The target was a winged helix-turn-helix domain-containing protein from an unclassified Nostoc, possibly a single domain of it.

Target sequence: MSWSLLQQNRKEKALLLESEQKRLQLVLLELIEQNAGRITVLQLAKKAEISTQLAKQYLDEKAKELNANFEVNEEGNVLYHFS

Starting nanobody, numbered sequentially along the chain: QVQLVETGGGLVQPGGSLRLSCTASGFTISGKDMTWYRQAPGKQRELVAVISGYGGLTNYTDSVRGRFTISRDNTKNMVYLQMNSLKPEDTAVYYCNVLSSDSWGQGTQVTVSS

Computed backbone of the complex, before any changes:
């Protein structure tokens, strides 16, 4: 496999990741509007059609970035509050 | 095989400090939300602190906020609870767990008494 082809494959993979990040951000923003800022992992996983593990990681990182609250209810379920 | 072992409890005077440790074996804590709970005699087990699996987000019950600090070391597979300005009402058995797990270890006794 030539060096040029390896470079092209890395560039294509980076563009796909960027597109997926934009899609997830749009879905998250819609969920924030629809739920008064209160988001669960399951809601994102379902709406964005991604695994709960990926949704959890995304929400943890976005909650840190946007200074959202990380909350746990009495049943042990996680809730993110974006204000 | 899966095990969480709490250590670091003891007897301490009011205003004192303790650092609790939680060692996980049989699984990795990386990416998992980790918790400390406590149970005083005659009371229900209550959540004390939580740390997110990614990003290091934390939260605390109101009675310990500003006095207790949860932290984690994924490379050592350990969770910690730094407990400062201890009060008699902090007396309890402290348990570490993965969030939403119903499998509890033995815990570590913390007693705050003059």
């Amino acid at each position: 496999m030539s060096w040029s082809l390896l470079q092209q494959n890395r560039k294509e993979k980076a563009l796909l990741l960027e597109s997926e990040q934009k899609r997830l951000q749009l879905v998250l923003l819609e969920l924030i509007e629809q739920n008064a800022g209160r988001i669960t992992v399951l809601q994102l996983a379902k709406k964005a059609e991604i695994s709960t593990q990926l949704a959890k990681q995304y929400l943890d990182e976005k909650a840190k970035e946007l200074n959202a609250n990380f909350e746990v209810n009495e049943e042990g379920n996680v809730l993110y509050h974006f204000s | 095989q899966v095990q969480l072992v709490e250590t670091g409890g003891g007897l301490v005077q009011p205003g004192g400090s303790l650092r609790l440790s939680c060692t996980a074996s049989g699984f990795t804590i990386s990416g998992k939300d980790m918790t400390w709970y406590r149970q005083a005699p005659g009371k229900q087990r209550e959540l004390v602190a939580v740390i997110s699996g990614y990003g290091g987000l934390t939260n605390y019950t109101d009675s310990v906020r500003g006095r207790f600090t949860i932290s984690r070391d994924n490379t050592k597979n350990m969770v910690y609870l730094q407990m400062n300005s201890l009060k008699p009402e902090d007396t309890a058995v402290y348990y570490c767990n993965v969030l939403s797990s119903d499998s509890w270890g033995q815990g570590t006794q913390v007693t705050v008494s003059s």

Every structure and outcome here was computed, with a prediction rather than an experiment deciding how each mutant fared.

The binder edits S52→G/N59→K/L99→H made the modelled interaction much weaker. In the starting design, the first incumbent, S52 of CDR2 lay against target F70, N59 hydrogen-bonded to the F70 backbone, and L99 of CDR3 rested on target V72. The mutant had no reliable placement on the target. Each edit altered a contact with the same target strand, and their effects could not be separated.

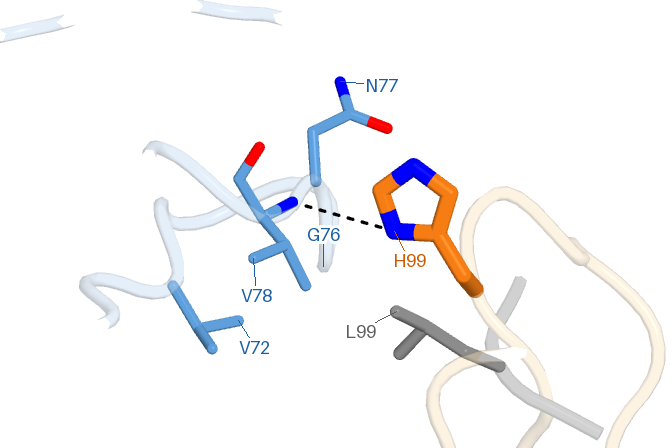
L99→H near target V72, G76 and V78, with the old side chain gray, the new one orange and target residues blue. Throughout, dashed lines are the polar contacts of just the one model drawn; the text counts only contacts that most of the models share.

D33→Y/S52→Y/L99→F was predicted to be very harmful. Binder D33, in CDR1, had formed a salt bridge with target K56, while also lying near the like charge of target D60. Tyrosine could not preserve that ion pair, and the introduction of three aromatic rings may have crowded the surface around target F70 and V72. No dependable complex emerged to test this explanation.

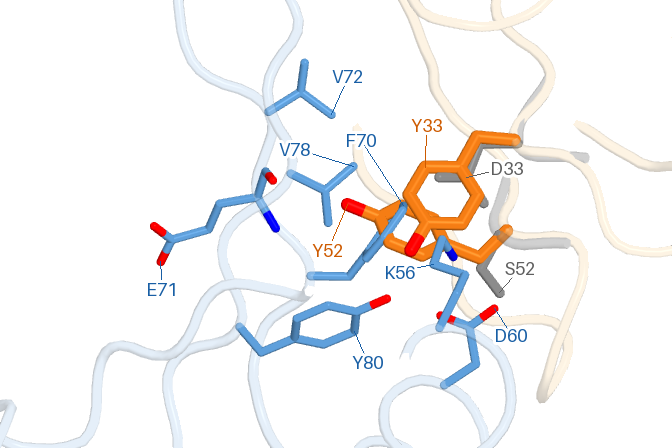
S52→Y and D33→Y laid onto the earlier pose, near target K56, D60, F70 and V72.

With L57→Q, the modelled interface deteriorated and the binder's position became uncertain. L57 of CDR2 had nestled among target D60, A63, K64, F70 and Y80, where a helix meets the strands. Despite the charged residues in that list, the site offered a methyl group, aromatic rings and the hydrocarbon stem of a lysine, which probably suited leucine better than a polar amide.

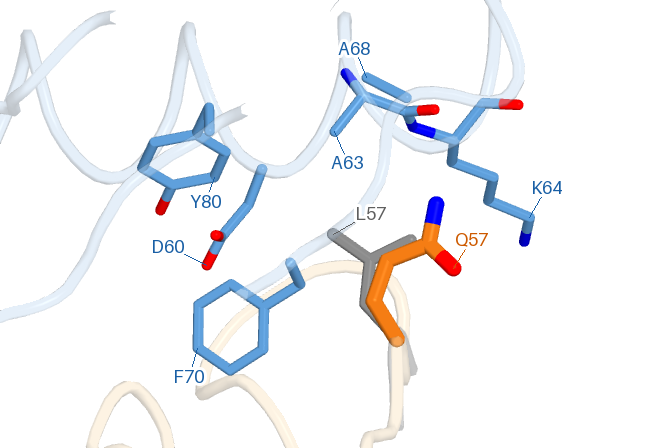
L57→Q among target D60, A63, K64, F70 and Y80.

L57→I left the binder far less likely to bind, by the model, and again without a settled pose. Isoleucine matches leucine in size and is similarly hydrophobic, but it branches closer to the backbone. The result suggested that the hollow by target A63 and F70 discriminated by shape as well as polarity.

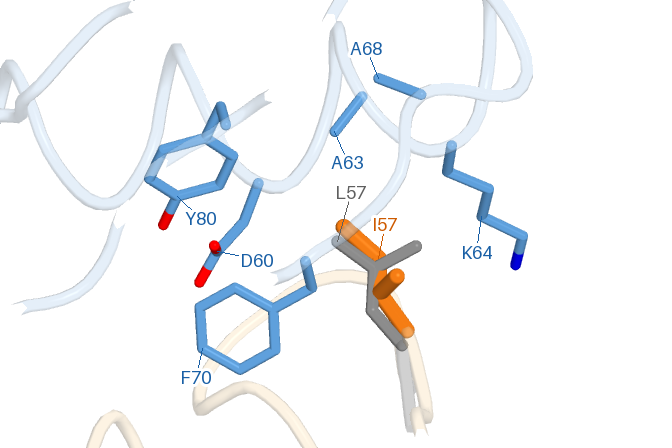
L57→I among target D60, A63, K64, F70 and Y80.

The combination D33→E/Y54→H/L57→D was expected to hurt badly. It lengthened the binder's acidic partner for target K56, shrank the CDR2 ring that had lain along target Q57 and D60, and put a carboxylate in place of L57. The model could not position this mutant with any certainty. A charge in the leucine's largely nonpolar site was a plausible cause, although the other edits may have contributed.

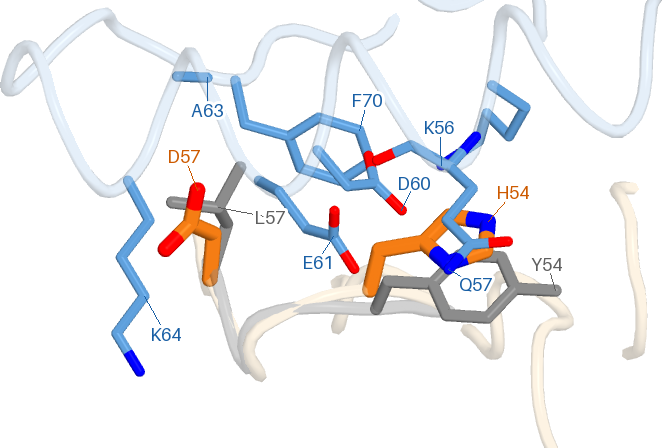
L57→D and Y54→H laid onto the earlier pose, near target Q57, D60, A63 and F70.

S52→Y on its own greatly weakened the modelled interaction. The binder's small serine had fitted close against target F70, and with tyrosine no trustworthy arrangement was found. There was probably too little room for a rigid ring. This edit alone was thus enough to cause a large loss, though that did not clear its two companions in the earlier triple mutant.

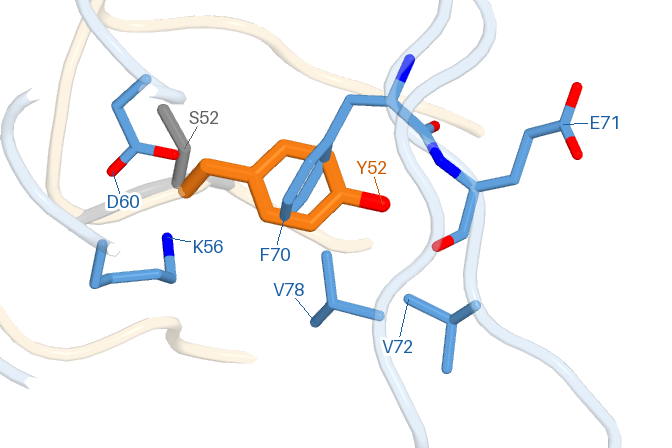
S52→Y laid onto the earlier pose, near target K56, D60, F70 and V72.

S100→N improved the modelled interface greatly. Serine at this CDR3 position had hydrogen-bonded to the backbone of target G76. Asparagine kept a bond to that backbone and also fitted snugly against the residue. Because glycine has no side chain to shield its main chain, the somewhat larger amide could presumably both bond and make close contact. This mutant became the incumbent.

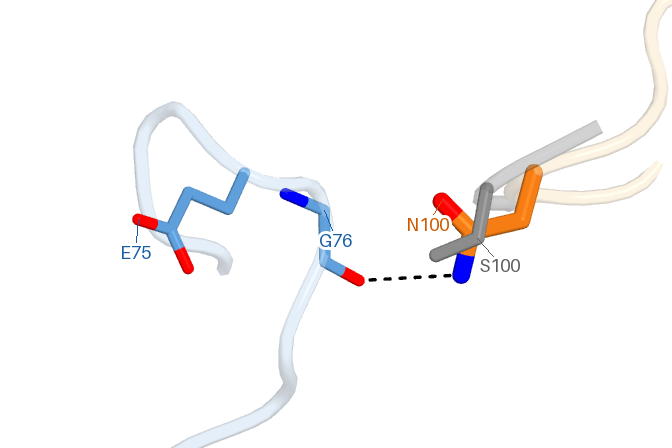
S100→N beside target E75 and G76.

L57→W, made on the new incumbent, was predicted to be strongly harmful. The binder's leucine had still been seated among target D60, A63, K64 and F70, whereas the tryptophan mutant yielded no credible complex. The broad indole probably exceeded the available space, so added hydrophobic surface was no substitute for fit.

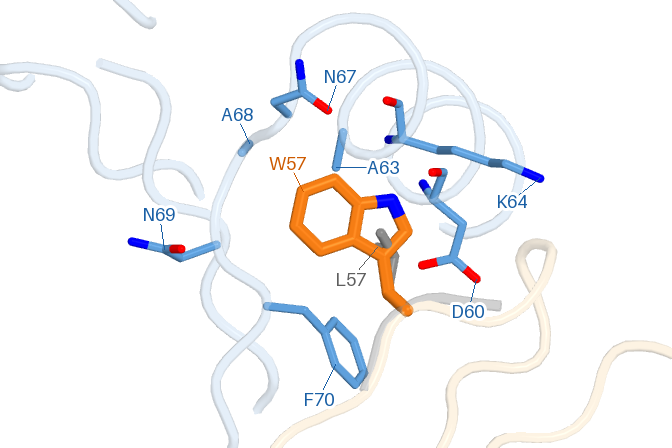
L57→W laid onto the earlier pose, near target D60, A63, K64 and F70.

D102→S was predicted to be harmless but brought no clear gain. Neither aspartate nor serine at this CDR3 position kept up any contact with the target, consistent with the negative charge mattering little there. The incumbent retained D102.

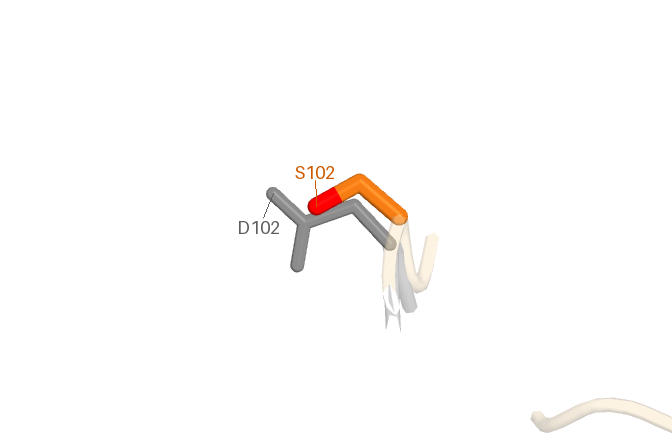
D102→S, with no target residue near enough to be drawn.

With T28→S/G55→A/S101→G, the modelled interaction became stronger. Binder positions 28, in CDR1, and 101, in CDR3, had no lasting target contact before or after. In CDR2, however, G55 had only grazed target K64, whereas A55 lay against both D60 and K64 and made a backbone hydrogen bond with D60. Nearby, binder S52 gained a hydrogen bond to D60 and Y54 gained contact with target K56. Binder L57 lost its contact with D60, and D33 no longer sat close to that like charge.

These shifts suggested that the added methyl group helped to reseat CDR2 on the target helix, but no mutant isolated it from the other two edits. All three were carried forward with N100 as the new incumbent.

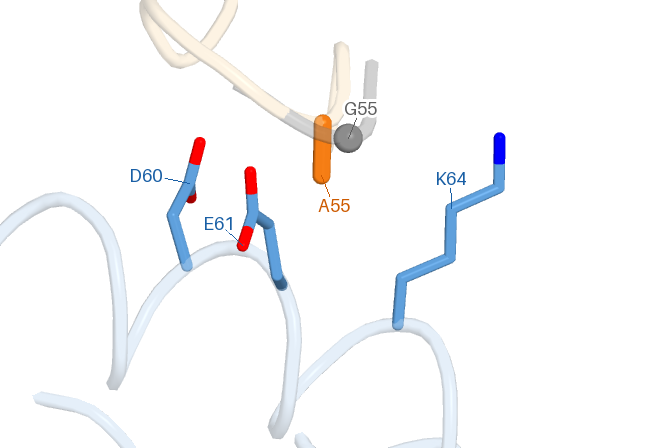
G55→A beside target D60, E61 and K64.

T58→V weakened the modelled interaction. Threonine and valine at this CDR2 position each merely brushed target F70, so the contacts did not explain the loss. The two side chains have nearly the same shape, and the missing hydroxyl may have mattered within the binder itself.

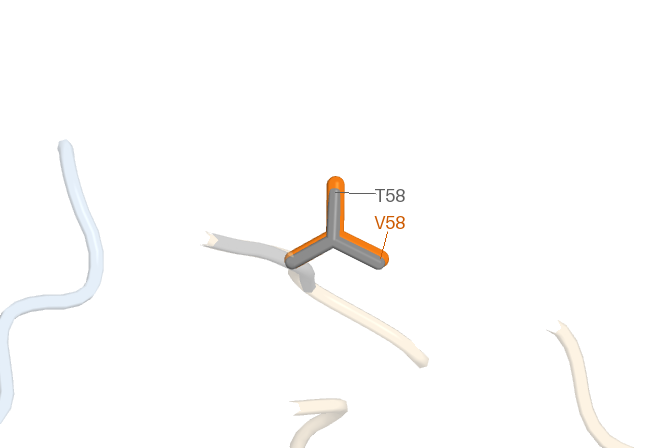
T58→V, with no target residue within drawing range.

L57→I, now tested on this incumbent, was again expected to hurt, though less severely than before. This time the complex remained well defined, and isoleucine touched the same target residues as leucine: A63, K64 and F70. Having the same neighbours evidently did not guarantee an equal fit, and the position of the branch remained the likeliest explanation.

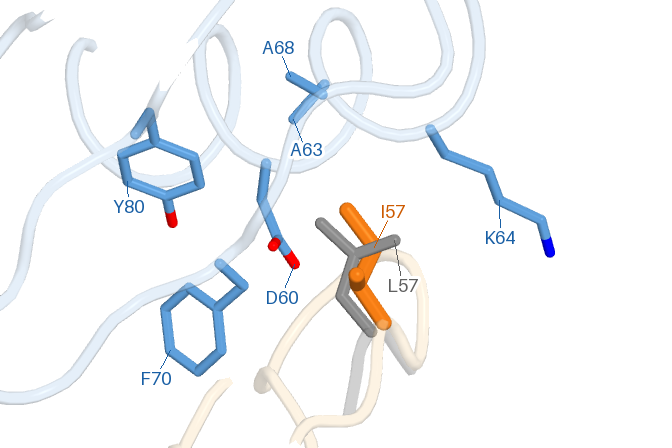
L57→I in the site formed by target A63, K64, F70 and their neighbours.

The modelled interface deteriorated sharply with A55→L. Binder L55 kept the backbone hydrogen bond to target D60 and the contacts with D60 and K64, and it reached target E61 as well. Meanwhile, binder L57 lost touch with target A63. The larger side chain may have gained a poor contact on a charged helix face at the cost of unseating its better-placed neighbour.

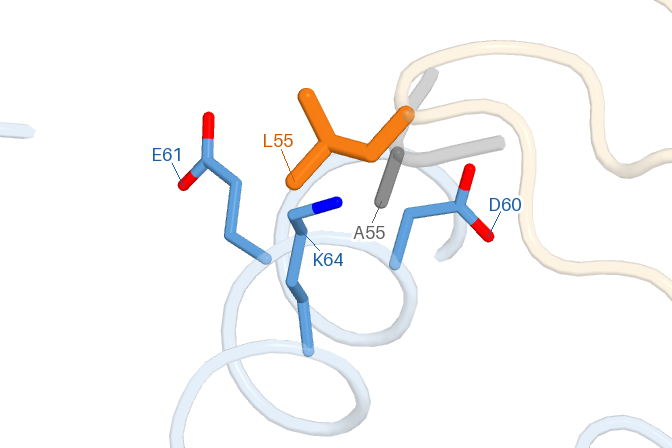
A55→L next to target D60, E61 and K64.

Y54→E made the binder much less likely to bind, by the model. The tyrosine had stretched across target K56, Q57 and D60. Glutamate preserved the contacts with Q57 and D60 and the backbone hydrogen bond to D60, but it lost K56 and brought its negative charge near target E61. Repulsion and the loss of the ring's broad surface probably both contributed.

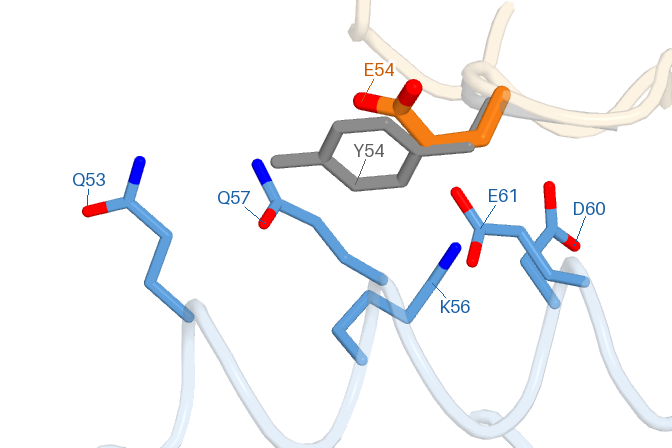
Y54→E facing target K56, Q57, D60 and E61.

S52→L/A55→L/L57→M was predicted to be harmful. Binder L52 touched target D60, F70 and V78 but could not make serine's hydrogen bond to D60. L55 lay against target E61 and K64, its backbone bond moving from D60 to K64, while M57 kept leucine's neighbours. Elsewhere, binder N59 gained contact with F70, and D33 again approached the like charge of D60.

The loss was smaller than with A55→L alone, so the other edits may have partly accommodated that leucine. The mutant also showed that position 52 could house something larger than serine in the model, although the added contacts brought no net benefit.

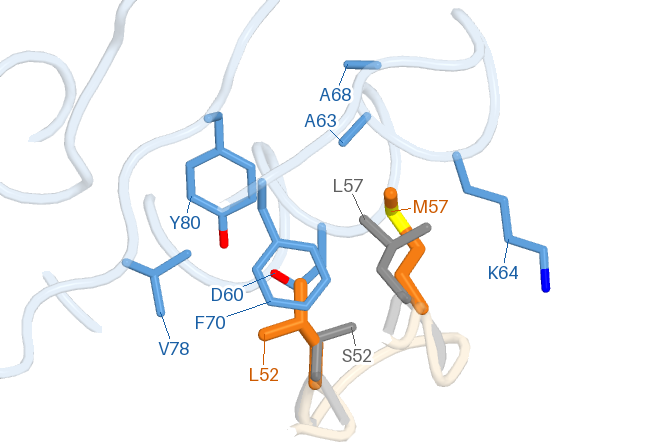
L57→M and S52→L near target D60, A63, K64, F70 and V78.

I51→P greatly weakened the modelled interaction and left the binding geometry unresolved. Binder I51 had made only glancing contact with target F70, but it lay between V50 and S52, both of which pressed against that ring. Proline restricts the backbone and removes an amide hydrogen, so it probably distorted the strand that supports CDR2.

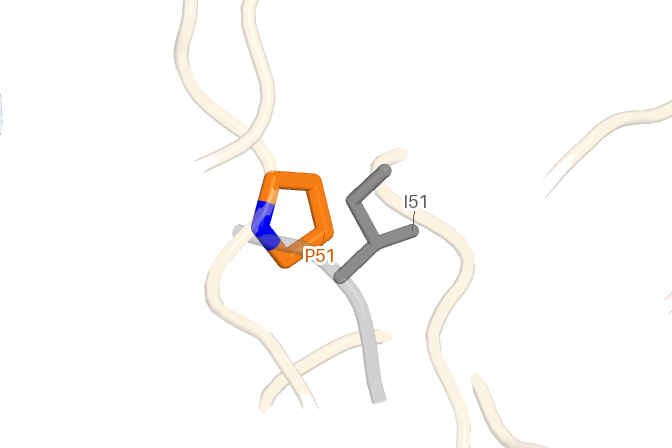
I51→P, with no target residue close enough to appear.

The edits S52→H/G56→A/L99→E were expected to hurt considerably. In the incumbent, S52 had bonded to target D60 and touched F70, G56 had skimmed D60, and L99 had covered target V72. The model found no convincing way to dock the mutant. A ring in a confined site, a less flexible CDR2 turn and a charge against valine were all possible causes, and none could be singled out.

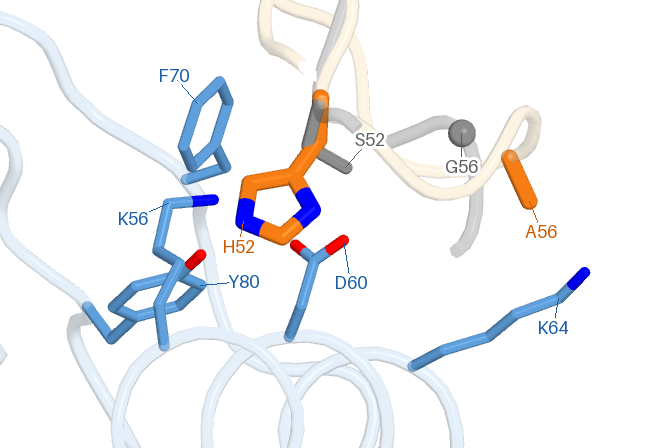
S52→H and G56→A laid onto the earlier pose, near target K56, D60, K64 and F70.

Y54→F left the modelled interaction essentially unchanged. Phenylalanine reproduced the binder tyrosine's contacts with target K56, Q57 and D60, along with the backbone hydrogen bond to D60. The hydroxyl therefore appeared dispensable, with the ring supplying the useful surface. The incumbent kept Y54.

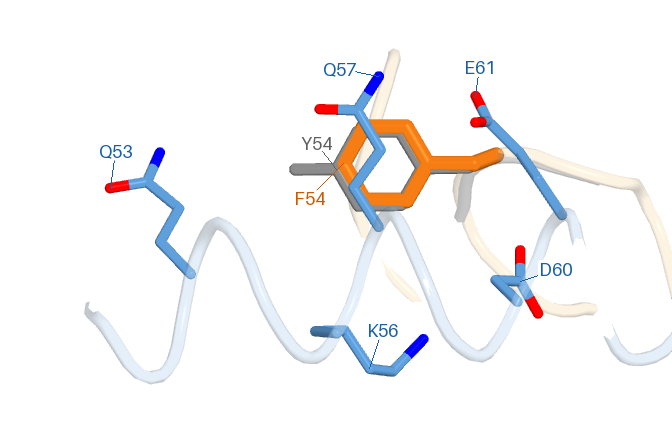
Y54→F alongside target K56, Q57 and D60.

With Y54→H, the modelled interface deteriorated. Histidine retained the same three target neighbours and the backbone bond, but binder D33 once more lay near the like charge of target D60. A smaller, more polar ring may have covered the helix less well and allowed the binder to shift. That reading fitted the whole series at this position, in which phenylalanine matched tyrosine, histidine fell behind and glutamate fell far behind.

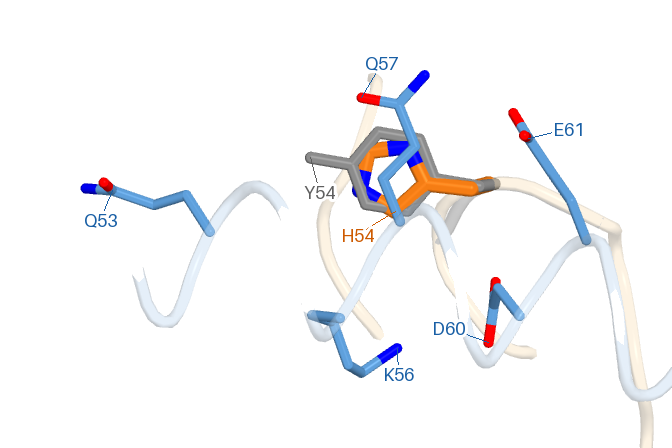
Y54→H alongside target K56, Q57 and D60.

The best design overall carried T28→S/G55→A/S100→N/S101→G. It had a confidently modelled interface and was far more likely to bind, by the model, than the starting nanobody.

Final sequence: QVQLVETGGGLVQPGGSLRLSCTASGFSISGKDMTWYRQAPGKQRELVAVISGYAGLTNYTDSVRGRFTISRDNTKNMVYLQMNSLKPEDTAVYYCNVLNGDSWGQGTQVTVSS

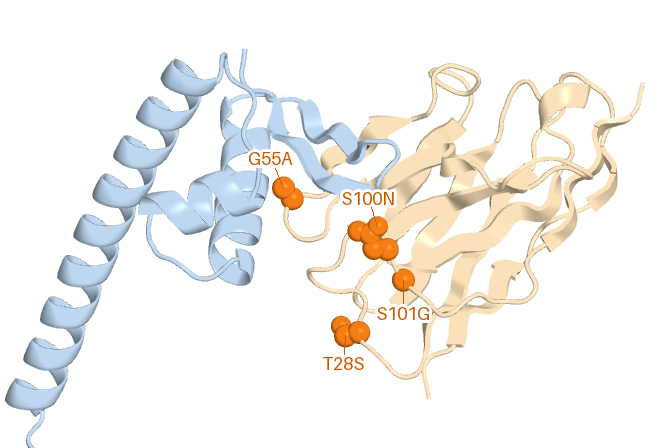
The whole final complex, with the target pale blue, the binder pale orange and side chains that differ from the start as orange spheres.

Taken together, the predictions favored a binder that spanned the target helix from K56 to K64 and the adjoining surface at F70, V72 and G76. Along the helix, they favored tyrosine or phenylalanine at binder position 54, a small hydrogen-bonding serine at 52, and leucine at 57 between the helix and F70. Alanine at 55 belonged to the best design, although its benefit was seen only in combination. In CDR3, asparagine at 100 against target G76 gave the clearest gain from a single edit.

The best design also retained binder D33, paired with target K56 and touching F70, and N59, bonded to the F70 backbone. Binder V50, L99 and the framework residue L47 provided nonpolar cover for target V72. None of these was changed alone, so their individual importance remained uncertain.

The predictions disfavored tyrosine at binder position 52, glutamate or histidine at 54, leucine at 55, and polar, beta-branched or oversized side chains at 57. They also favored leaving I51 and T58 in place, despite how little either touched the target. On this surface, close fit and well-placed hydrogen bonds appeared to count for more than added bulk.